# Fitting a nanobody to a Lewinellaceae glyoxalase

This site on a glyoxalase from Lewinellaceae poses a mixed chemical problem. Its helices present aromatic rings, alanines and a proline among several glutamates, and a largely polar loop runs alongside. A binder must cover the nonpolar surface while leaving charged and polar groups with water or a partner.

Target sequence: MRPTIDTQASDSPEEAFQNATLRPVLKQQHELLTAMLRHYLVKRKVNPEQVPAARRFEKIKELVTRDNRLRGLLFGIVIGQFSAEELGYYLQQESEINRRITNLLVERLRSAW

Starting nanobody: QVQLQESGGGLVQAGGSLRLSCAASGRTDSIKSMAWFRQTPGKEREFVAAILWSEGLTLYADSVKGRLTISRGNAKNTVSLQMNVLKPDDTAVYYCAAVTKERGRGYDYWGQGTQVTVSS

Predicted starting complex, target first:
């Protein structure tokens, strides 16, 4: 009997793309992403010091998902860093990768609040 | 469906090189991606590298960037992992994995593994 090895098929090409492309891109673009958020907080008359910590996640999620101009600008900052090959993969998996980009943006912007 | 066979493992000194190969057989026309993973005893399996078949995009874990290279092999439905500047930390069982269009998005097919041992 061979030894037990954890061989769960939990990883996927989309997860590999997230870890190898999306996370590094968001890290590289941190300053632009946070500067864009701060601009839109002013534009939407949101004082970040007045938003309780318990509500920050929902506020950022609302801005990133429902403010079409902000969303478009944030996605543009991310996608603009893709190689032609990365863009090609993204466009074939757009729905799934958009969901992953949204989640990563919310995570990063919340931690930078 | 898809069967995977790794080869090329062995013992190598630190700083050395090794080339792994993985051949796919069976229903290979539907392969979407092939990848390499590695595992040391007592640790979780770790992603190493992947190639996305139709686009040719290669993806790498940070720990192996610049040292390990995944590519299509010379034979049909074969991938290689060129491993350069090997470190003792690269010692592991290396697994080839694949996902097909029909099986969804996870790597569902796995080889038996090949041992790579890097001595200091």
């Amino acid at each position: 009997m061979r030894p037990t090895i954890d061989t769960q098929a939990s990883d996927s090409p989309e997860e590999a793309f997230q870890n190898a492309t999306l996370r590094p891109v968001l890290k590289q673009q941190h300053e632009l992403l946070t500067a864009m958020l701060r601009h839109y907080l002013v534009k939407r008359k949101v004082n970040p010091e007045q938003v309780p910590a318990a509500r920050r996640f929902e506020k950022i999620k609302e801005l990133v998902t429902r403010d079409n101009r902000l969303r478009g600008l944030l996605f543009g900052i991310v996608i603009g860093q893709f190689s032609a090959e990365e863009l090609g993969y993204y466009l074939q998996q757009e729905s799934e990768i958009n969901r992953r980009i949204t989640n990563l943006l919310v995570e990063r912007l919340r931690s930078a609040w | 469906q898809v069967q995977l066979q790794e080869s090329g493992g062995g013992l190598v000194q630190a700083g050395g090189s090794l080339r792994l190969s993985c051949a796919a057989s069976g229903r290979t026309d539907s392969i979407k991606s092939m990848a390499w993973f590695r595992q040391t005893p007592g640790k979780e399996r770790e992603f190493v590298a992947a190639i996305l078949w139709s686009e040719g995009l290669t993806l790498y874990a940070d720990s192996v960037k610049g040292r390990l290279t995944i590519s299509r092999g010379n034979a049909k439905n074969t991938v290689s992992l060129q491993m350069n500047v090997l470190k003792p930390d690269d010692t592991a069982v290396y697994y080839c994995a694949a996902v097909t269009k029909e099986r969804g998005r996870g790597y569902d097919y796995w080889g038996q593994g090949t041992q790579v041992t890097v001595s200091s």

All structures and binding outcomes here are computed predictions, not measurements. Numbering is sequential along each chain and follows no antibody scheme.

All three binding loops, or CDRs, meet the target at the start. K32 in CDR1 forms a salt bridge with target E14. In CDR2, L52, E55, L57 and L59 cover the helical surface around target F17 and Y89. In CDR3, V99 and Y107 rest on target P13. Each variant is built from and compared with the reference, the best design so far, which is initially the starting nanobody. Substitutions always refer to the binder.

## Variant 1

Problem: What does E55D/D108I, in CDR2 and CDR3, do to the complex?

Solution: It is predicted to destabilize it greatly. Binder E55 lies against target Y89 and Q92, whereas D108 has no lasting partner. The shorter aspartate may fall short of that surface, but the variant has no reliable binding pose, and either substitution could be responsible.

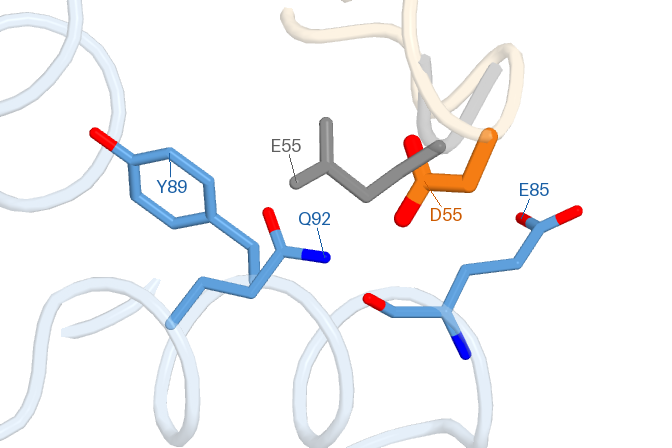
E55D is overlaid on the reference pose near target E85, Y89 and Q92, with the old side chain gray, the new one orange and target residues blue. These views use one predicted model apiece and draw its polar contacts as dashes; the discussion ignores those that don't recur across predictions.

## Variant 2

Problem: How does the CDR2 pair L52I/W53L fare?

Solution: A large stabilization is predicted, and both substitutions enter the new reference. Binder I52 rests on target Y89 as leucine did, while neither side chain at 53 keeps contact with the target. Elsewhere, binder S33 now meets target P13, and binder E55 reaches target G88. Isoleucine branches closer to the backbone and may seat the loop better, although this pair alone cannot assign the credit.

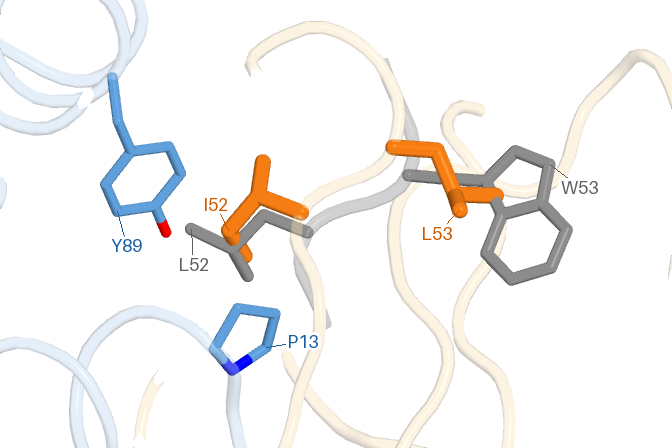
L52I/W53L is shown with target P13 and Y89.

## Variant 3

Problem: What follows from K32H/G106N, in CDR1 and CDR3?

Solution: The pair is predicted to destabilize the complex severely, leaving its geometry uncertain. Histidine is shorter than lysine and mostly neutral, so it probably cannot maintain the salt bridge to target E14. Binder G106 only grazes target D11 and S12, but replacing it could restrict the loop's backbone.

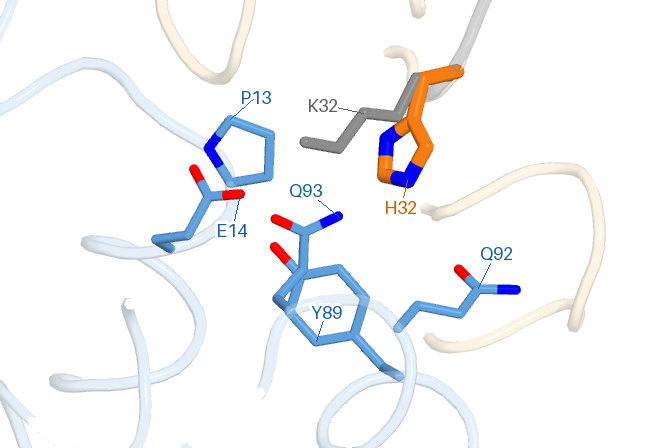
K32H is overlaid on the reference pose near target P13, E14 and Y89.

## Variant 4

Problem: How does the complex respond to L59V/R105G, in CDR2 and CDR3?

Solution: It is predicted to be much less stable. Binder L59 covers a nonpolar patch formed by target A16, F17 and A20, while R105 merely brushes target S12 and E14. Valine may be too short for the patch, and glycine may loosen CDR3. No dependable pose emerges to test either idea.

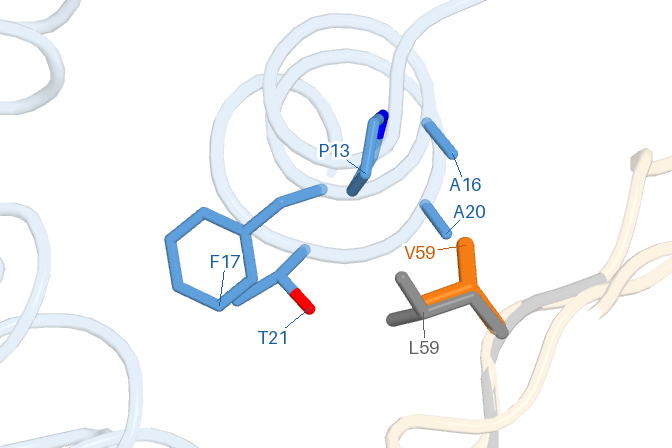
L59V is placed on the reference pose beside target A16, F17 and A20.

## Variant 5

Problem: What is the effect of S54N/L59R, both in CDR2?

Solution: Strong destabilization is predicted, with no clear docking arrangement. In the reference, binder S54 hydrogen-bonds to target Q92, and asparagine could upset that geometry. Arginine at 59 would bring a long, charged side chain to the nonpolar patch around target F17, plausibly a poor exchange for leucine.

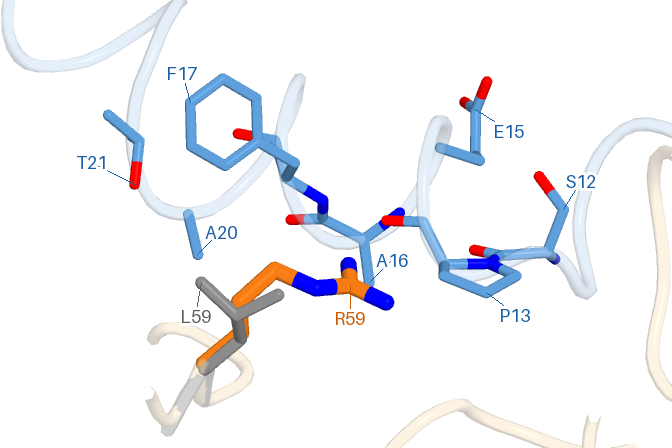
L59R is superimposed on the reference pose near target E15, A16, F17 and A20.

## Variant 6

Problem: Where does K32L/L59M, in CDR1 and CDR2, leave the design?

Solution: These substitutions are predicted to destabilize the complex markedly, and the binder cannot be placed with confidence. Leucine has no charge to offer target E14. Methionine remains nonpolar, but its flexible chain may fit target A16, F17 and A20 less well. The lost charge could also account for the result alone.

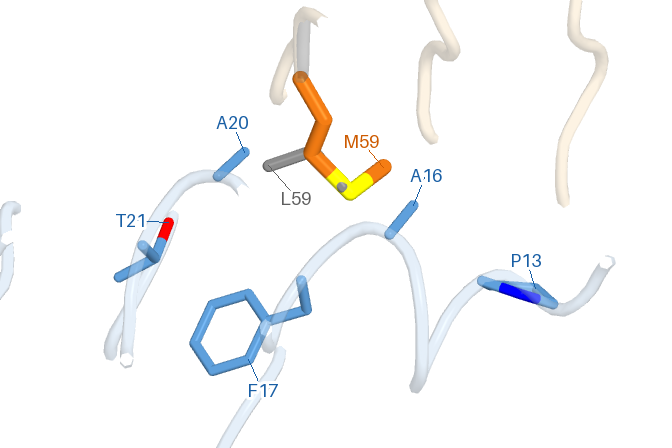
L59M appears on the reference pose with target A16, F17 and A20.

## Variant 7

Problem: What happens with I52L/V99S, which restores a starting CDR2 residue and alters CDR3?

Solution: Predicted stability drops sharply, and the new contacts are uncertain. In the reference, binder I52 meets target Y89 and binder V99 meets target P13. Small, polar serine probably covers the proline ring poorly, and the return to leucine may undo the gain of variant 2.

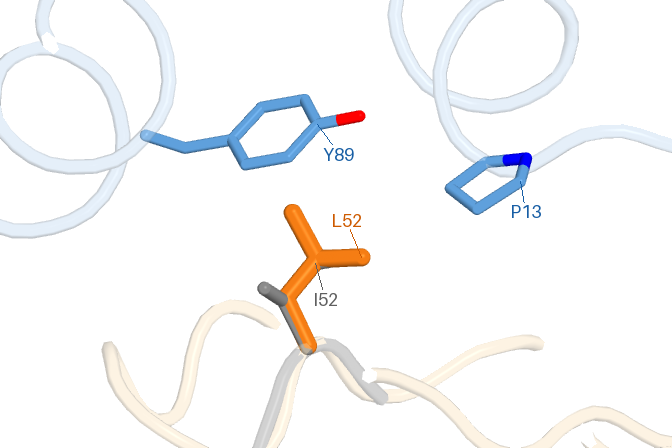
I52L is overlaid on the reference pose beside target P13 and Y89.

## Variant 8

Problem: What happens with L53W/K101R, which also restores a starting CDR2 residue and alters CDR3?

Solution: Predicted stability is essentially unchanged, so the reference keeps L53 and K101. Neither position holds a steady target contact before or after. The tolerated return of tryptophan suggests that L52I supplied the gain in variant 2, provided K101R is not masking a loss.

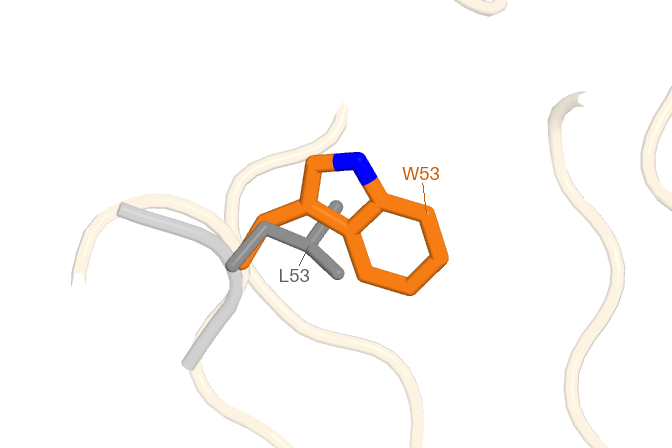
L53W is shown with no target residue close enough to draw.

## Variant 9

Problem: How does I52E/E55V, which relocates a negative charge within CDR2, compare with the reference?

Solution: It is predicted to destabilize the complex greatly and yields no trustworthy pose. Glutamate at 52 would put a charge where isoleucine lies against target Y89. Binder E55 contacts target G88 and Y89 and hydrogen-bonds to target Q92, a bond that valine's side chain cannot make. Both changes plausibly contribute.

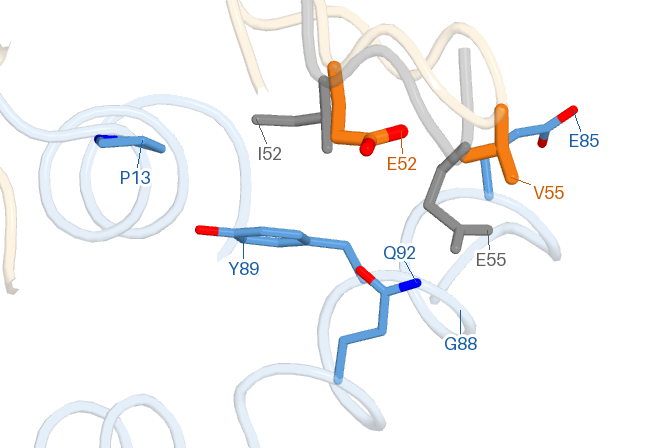
I52E/E55V is laid onto the reference pose near target P13, G88, Y89 and Q92.

## Variant 10

Problem: What does S54L/E55Q, at adjacent CDR2 positions, do?

Solution: It is predicted to stabilize the complex, and both substitutions join the reference. Binder L54 loses serine's hydrogen bond to target Q92 and only skims that residue. Binder Q55 keeps glutamate's packing against target G88 and Y89 and its bond to Q92, and adds a hydrogen bond to the G88 backbone.

Glutamine's amide can donate to a backbone carbonyl, which a carboxylate cannot, and it removes a negative charge near an acidic surface. This may explain the gain, though the substitutions are not tested separately. The pose also shifts: in the binder's framework, F47 gains contact with target S10 while F37 leaves target D11.

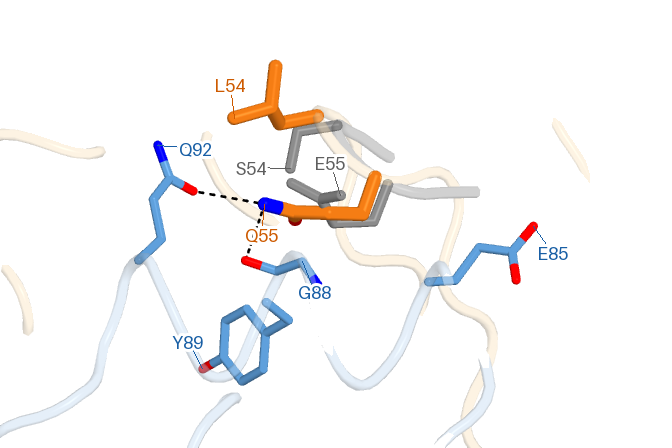
S54L/E55Q is shown with target E85, G88, Y89 and Q92.

## Variant 11

Problem: What comes of K32E/Y107Q, in CDR1 and CDR3?

Solution: The prediction is a heavily destabilized complex with no settled orientation. Binder K32 touches target P13 and pairs with E14, so reversing its charge probably creates repulsion. Binder Y107 lies along target D11, S12 and P13, with a backbone-to-backbone hydrogen bond to D11. Glutamine could in principle keep that bond, but lacks the ring's broad surface.

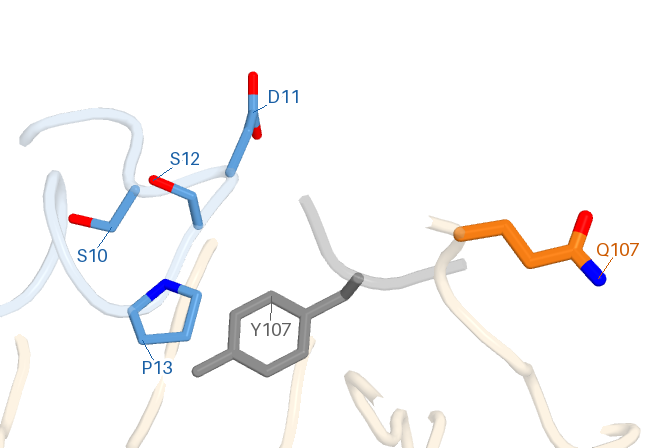
Y107Q is overlaid on the reference pose beside target D11, S12 and P13.

## Variant 12

Problem: How does L54I/Y107L, in CDR2 and CDR3, turn out?

Solution: It is predicted to destabilize the complex strongly, and its contacts cannot be read reliably. Binder L54 hardly meets target Q92, so the loss of Y107 from target D11, S12 and P13 is the likelier cause. Nonpolar character alone may not replace a flat ring, although isoleucine could also disturb CDR2.

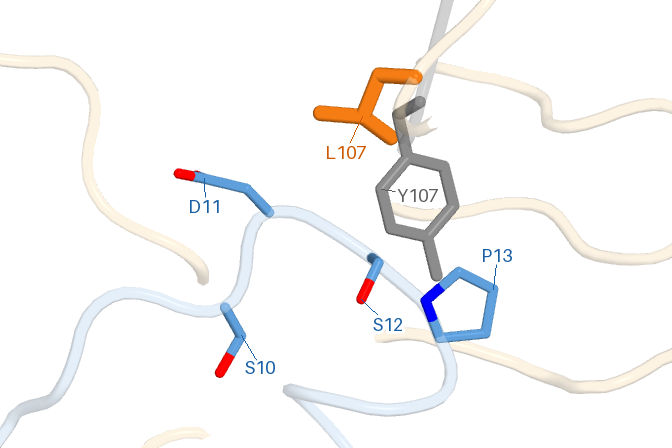
Y107L is placed on the reference pose near target D11, S12 and P13.

## Variant 13

Problem: What is expected of Q55L/G106K, in CDR2 and CDR3?

Solution: A large destabilization is predicted, without a convincing pose. Leucine's side chain cannot reproduce the hydrogen bonds from binder Q55 to target G88 and Q92. Lysine at 106 might attract target D11, but it also adds bulk where glycine may allow a close fit or a tight turn.

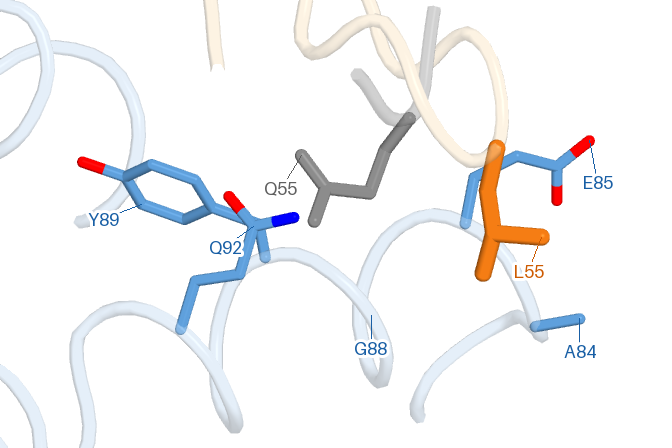
Q55L is shown with target E85, G88, Y89 and Q92.

## Variant 14

Problem: How do the CDR3 neighbours G106E/Y107V affect the complex?

Solution: Together they are predicted to destabilize it severely, leaving the binder's placement in doubt. Glutamate would put a negative charge near target D11, which glycine only brushes. Valine probably covers much less of target D11, S12 and P13 than tyrosine does.

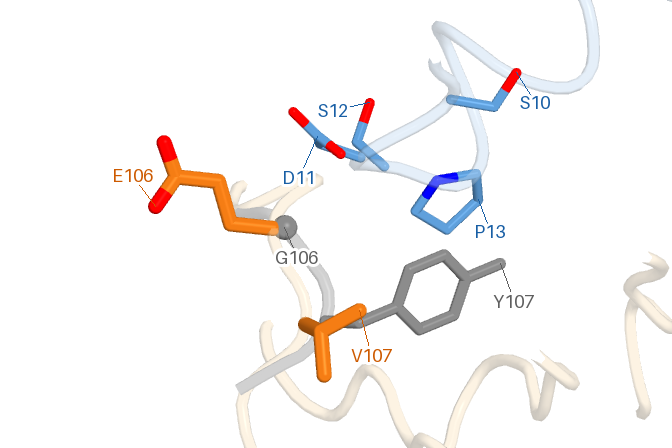
G106E/Y107V is superimposed on the reference pose with target S10, D11, S12 and P13.

## Variant 15

Problem: What results from S33A/L57G, in CDR1 and CDR2?

Solution: The complex is predicted to be far less stable, with no well-defined pose. Binder L57 spans target F17, E85, E86 and Y89, and glycine leaves no side chain to fill that space. This seems the larger disruption, though alanine at 33 may also alter serine's contact with target P13.

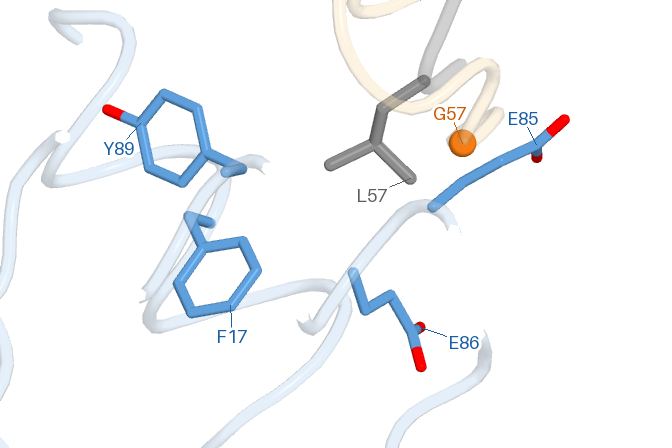
L57G is shown with target F17, E85, E86 and Y89.

## Variant 16

Problem: How does K32E/L57W, in the same two loops, perform?

Solution: It is predicted to destabilize the complex greatly, and no firm arrangement emerges. Tryptophan may be too large for leucine's place between target F17 and Y89. However, K32E again sets a like charge against target E14, so the result does not show that tryptophan is harmful by itself.

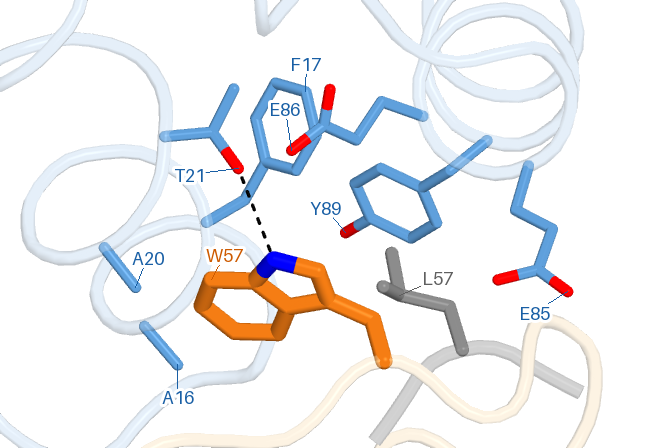
L57W is shown with target F17, A20, E85, E86 and Y89.

## Variant 17

Problem: What does L59Q/Y107R, in CDR2 and CDR3, bring?

Solution: Pronounced destabilization is predicted, and the docking is unresolved. Glutamine would place a polar amide where leucine covers target A16, F17 and A20. Arginine might pair with target D11, yet may not lie along S12 and P13 as tyrosine does. Either change could dominate.

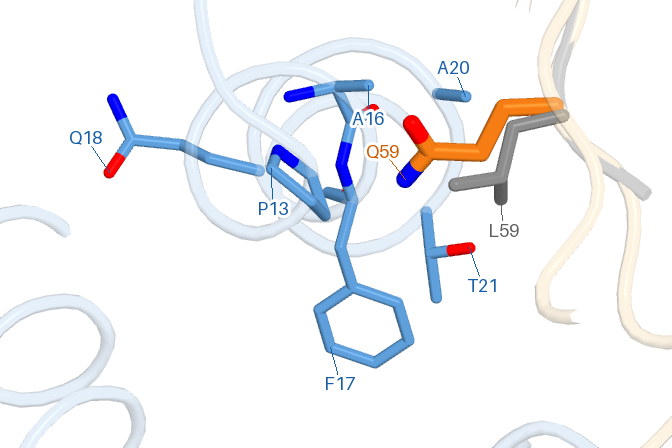
L59Q is overlaid on the reference pose near target A16, F17 and A20.

## What this target wants from a binder

The best design is variant 10, which carries L52I/W53L/S54L/E55Q. Its complex is predicted to be far more stable than the starting one, and its interface is modelled with moderate confidence.

Final nanobody: QVQLQESGGGLVQAGGSLRLSCAASGRTDSIKSMAWFRQTPGKEREFVAAIILLQGLTLYADSVKGRLTISRGNAKNTVSLQMNVLKPDDTAVYYCAAVTKERGRGYDYWGQGTQVTVSS

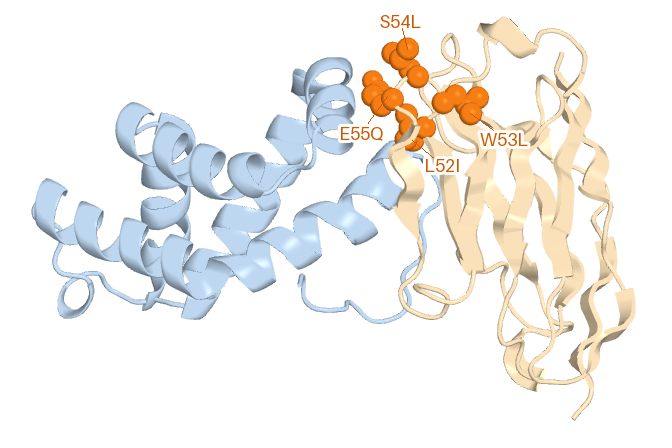
The whole final complex is shown with the target pale blue, the binder pale orange and the L52I/W53L/S54L/E55Q side chains as orange spheres.

The predictions favor medium-sized nonpolar side chains in CDR2: I52 against target P13 and Y89, L57 between target F17 and Y89, and L59 over target A16, F17 and A20. Beside them, they favor a neutral amide at 55 that can hydrogen-bond to target G88 and Q92. Binder position 53 appears more tolerant.

Around this core, the favored design keeps a positive K32 opposite target E14, S33 and V99 against target P13, and a small G106 next to the aromatic Y107, which lies along target D11, S12 and P13. The framework also takes part, with F47 on target S10 and A16, and D62 touching target T4 and hydrogen-bonding to the backbone of target I5.

The predictions disfavor variants that remove the binder's positive charge at 32, put charge at 52 or 59, shorten 55 or make it nonpolar, replace leucine at 57 or 59, enlarge 106, or give up the ring at 107. Because every variant changes two positions, each of these preferences remains an inference.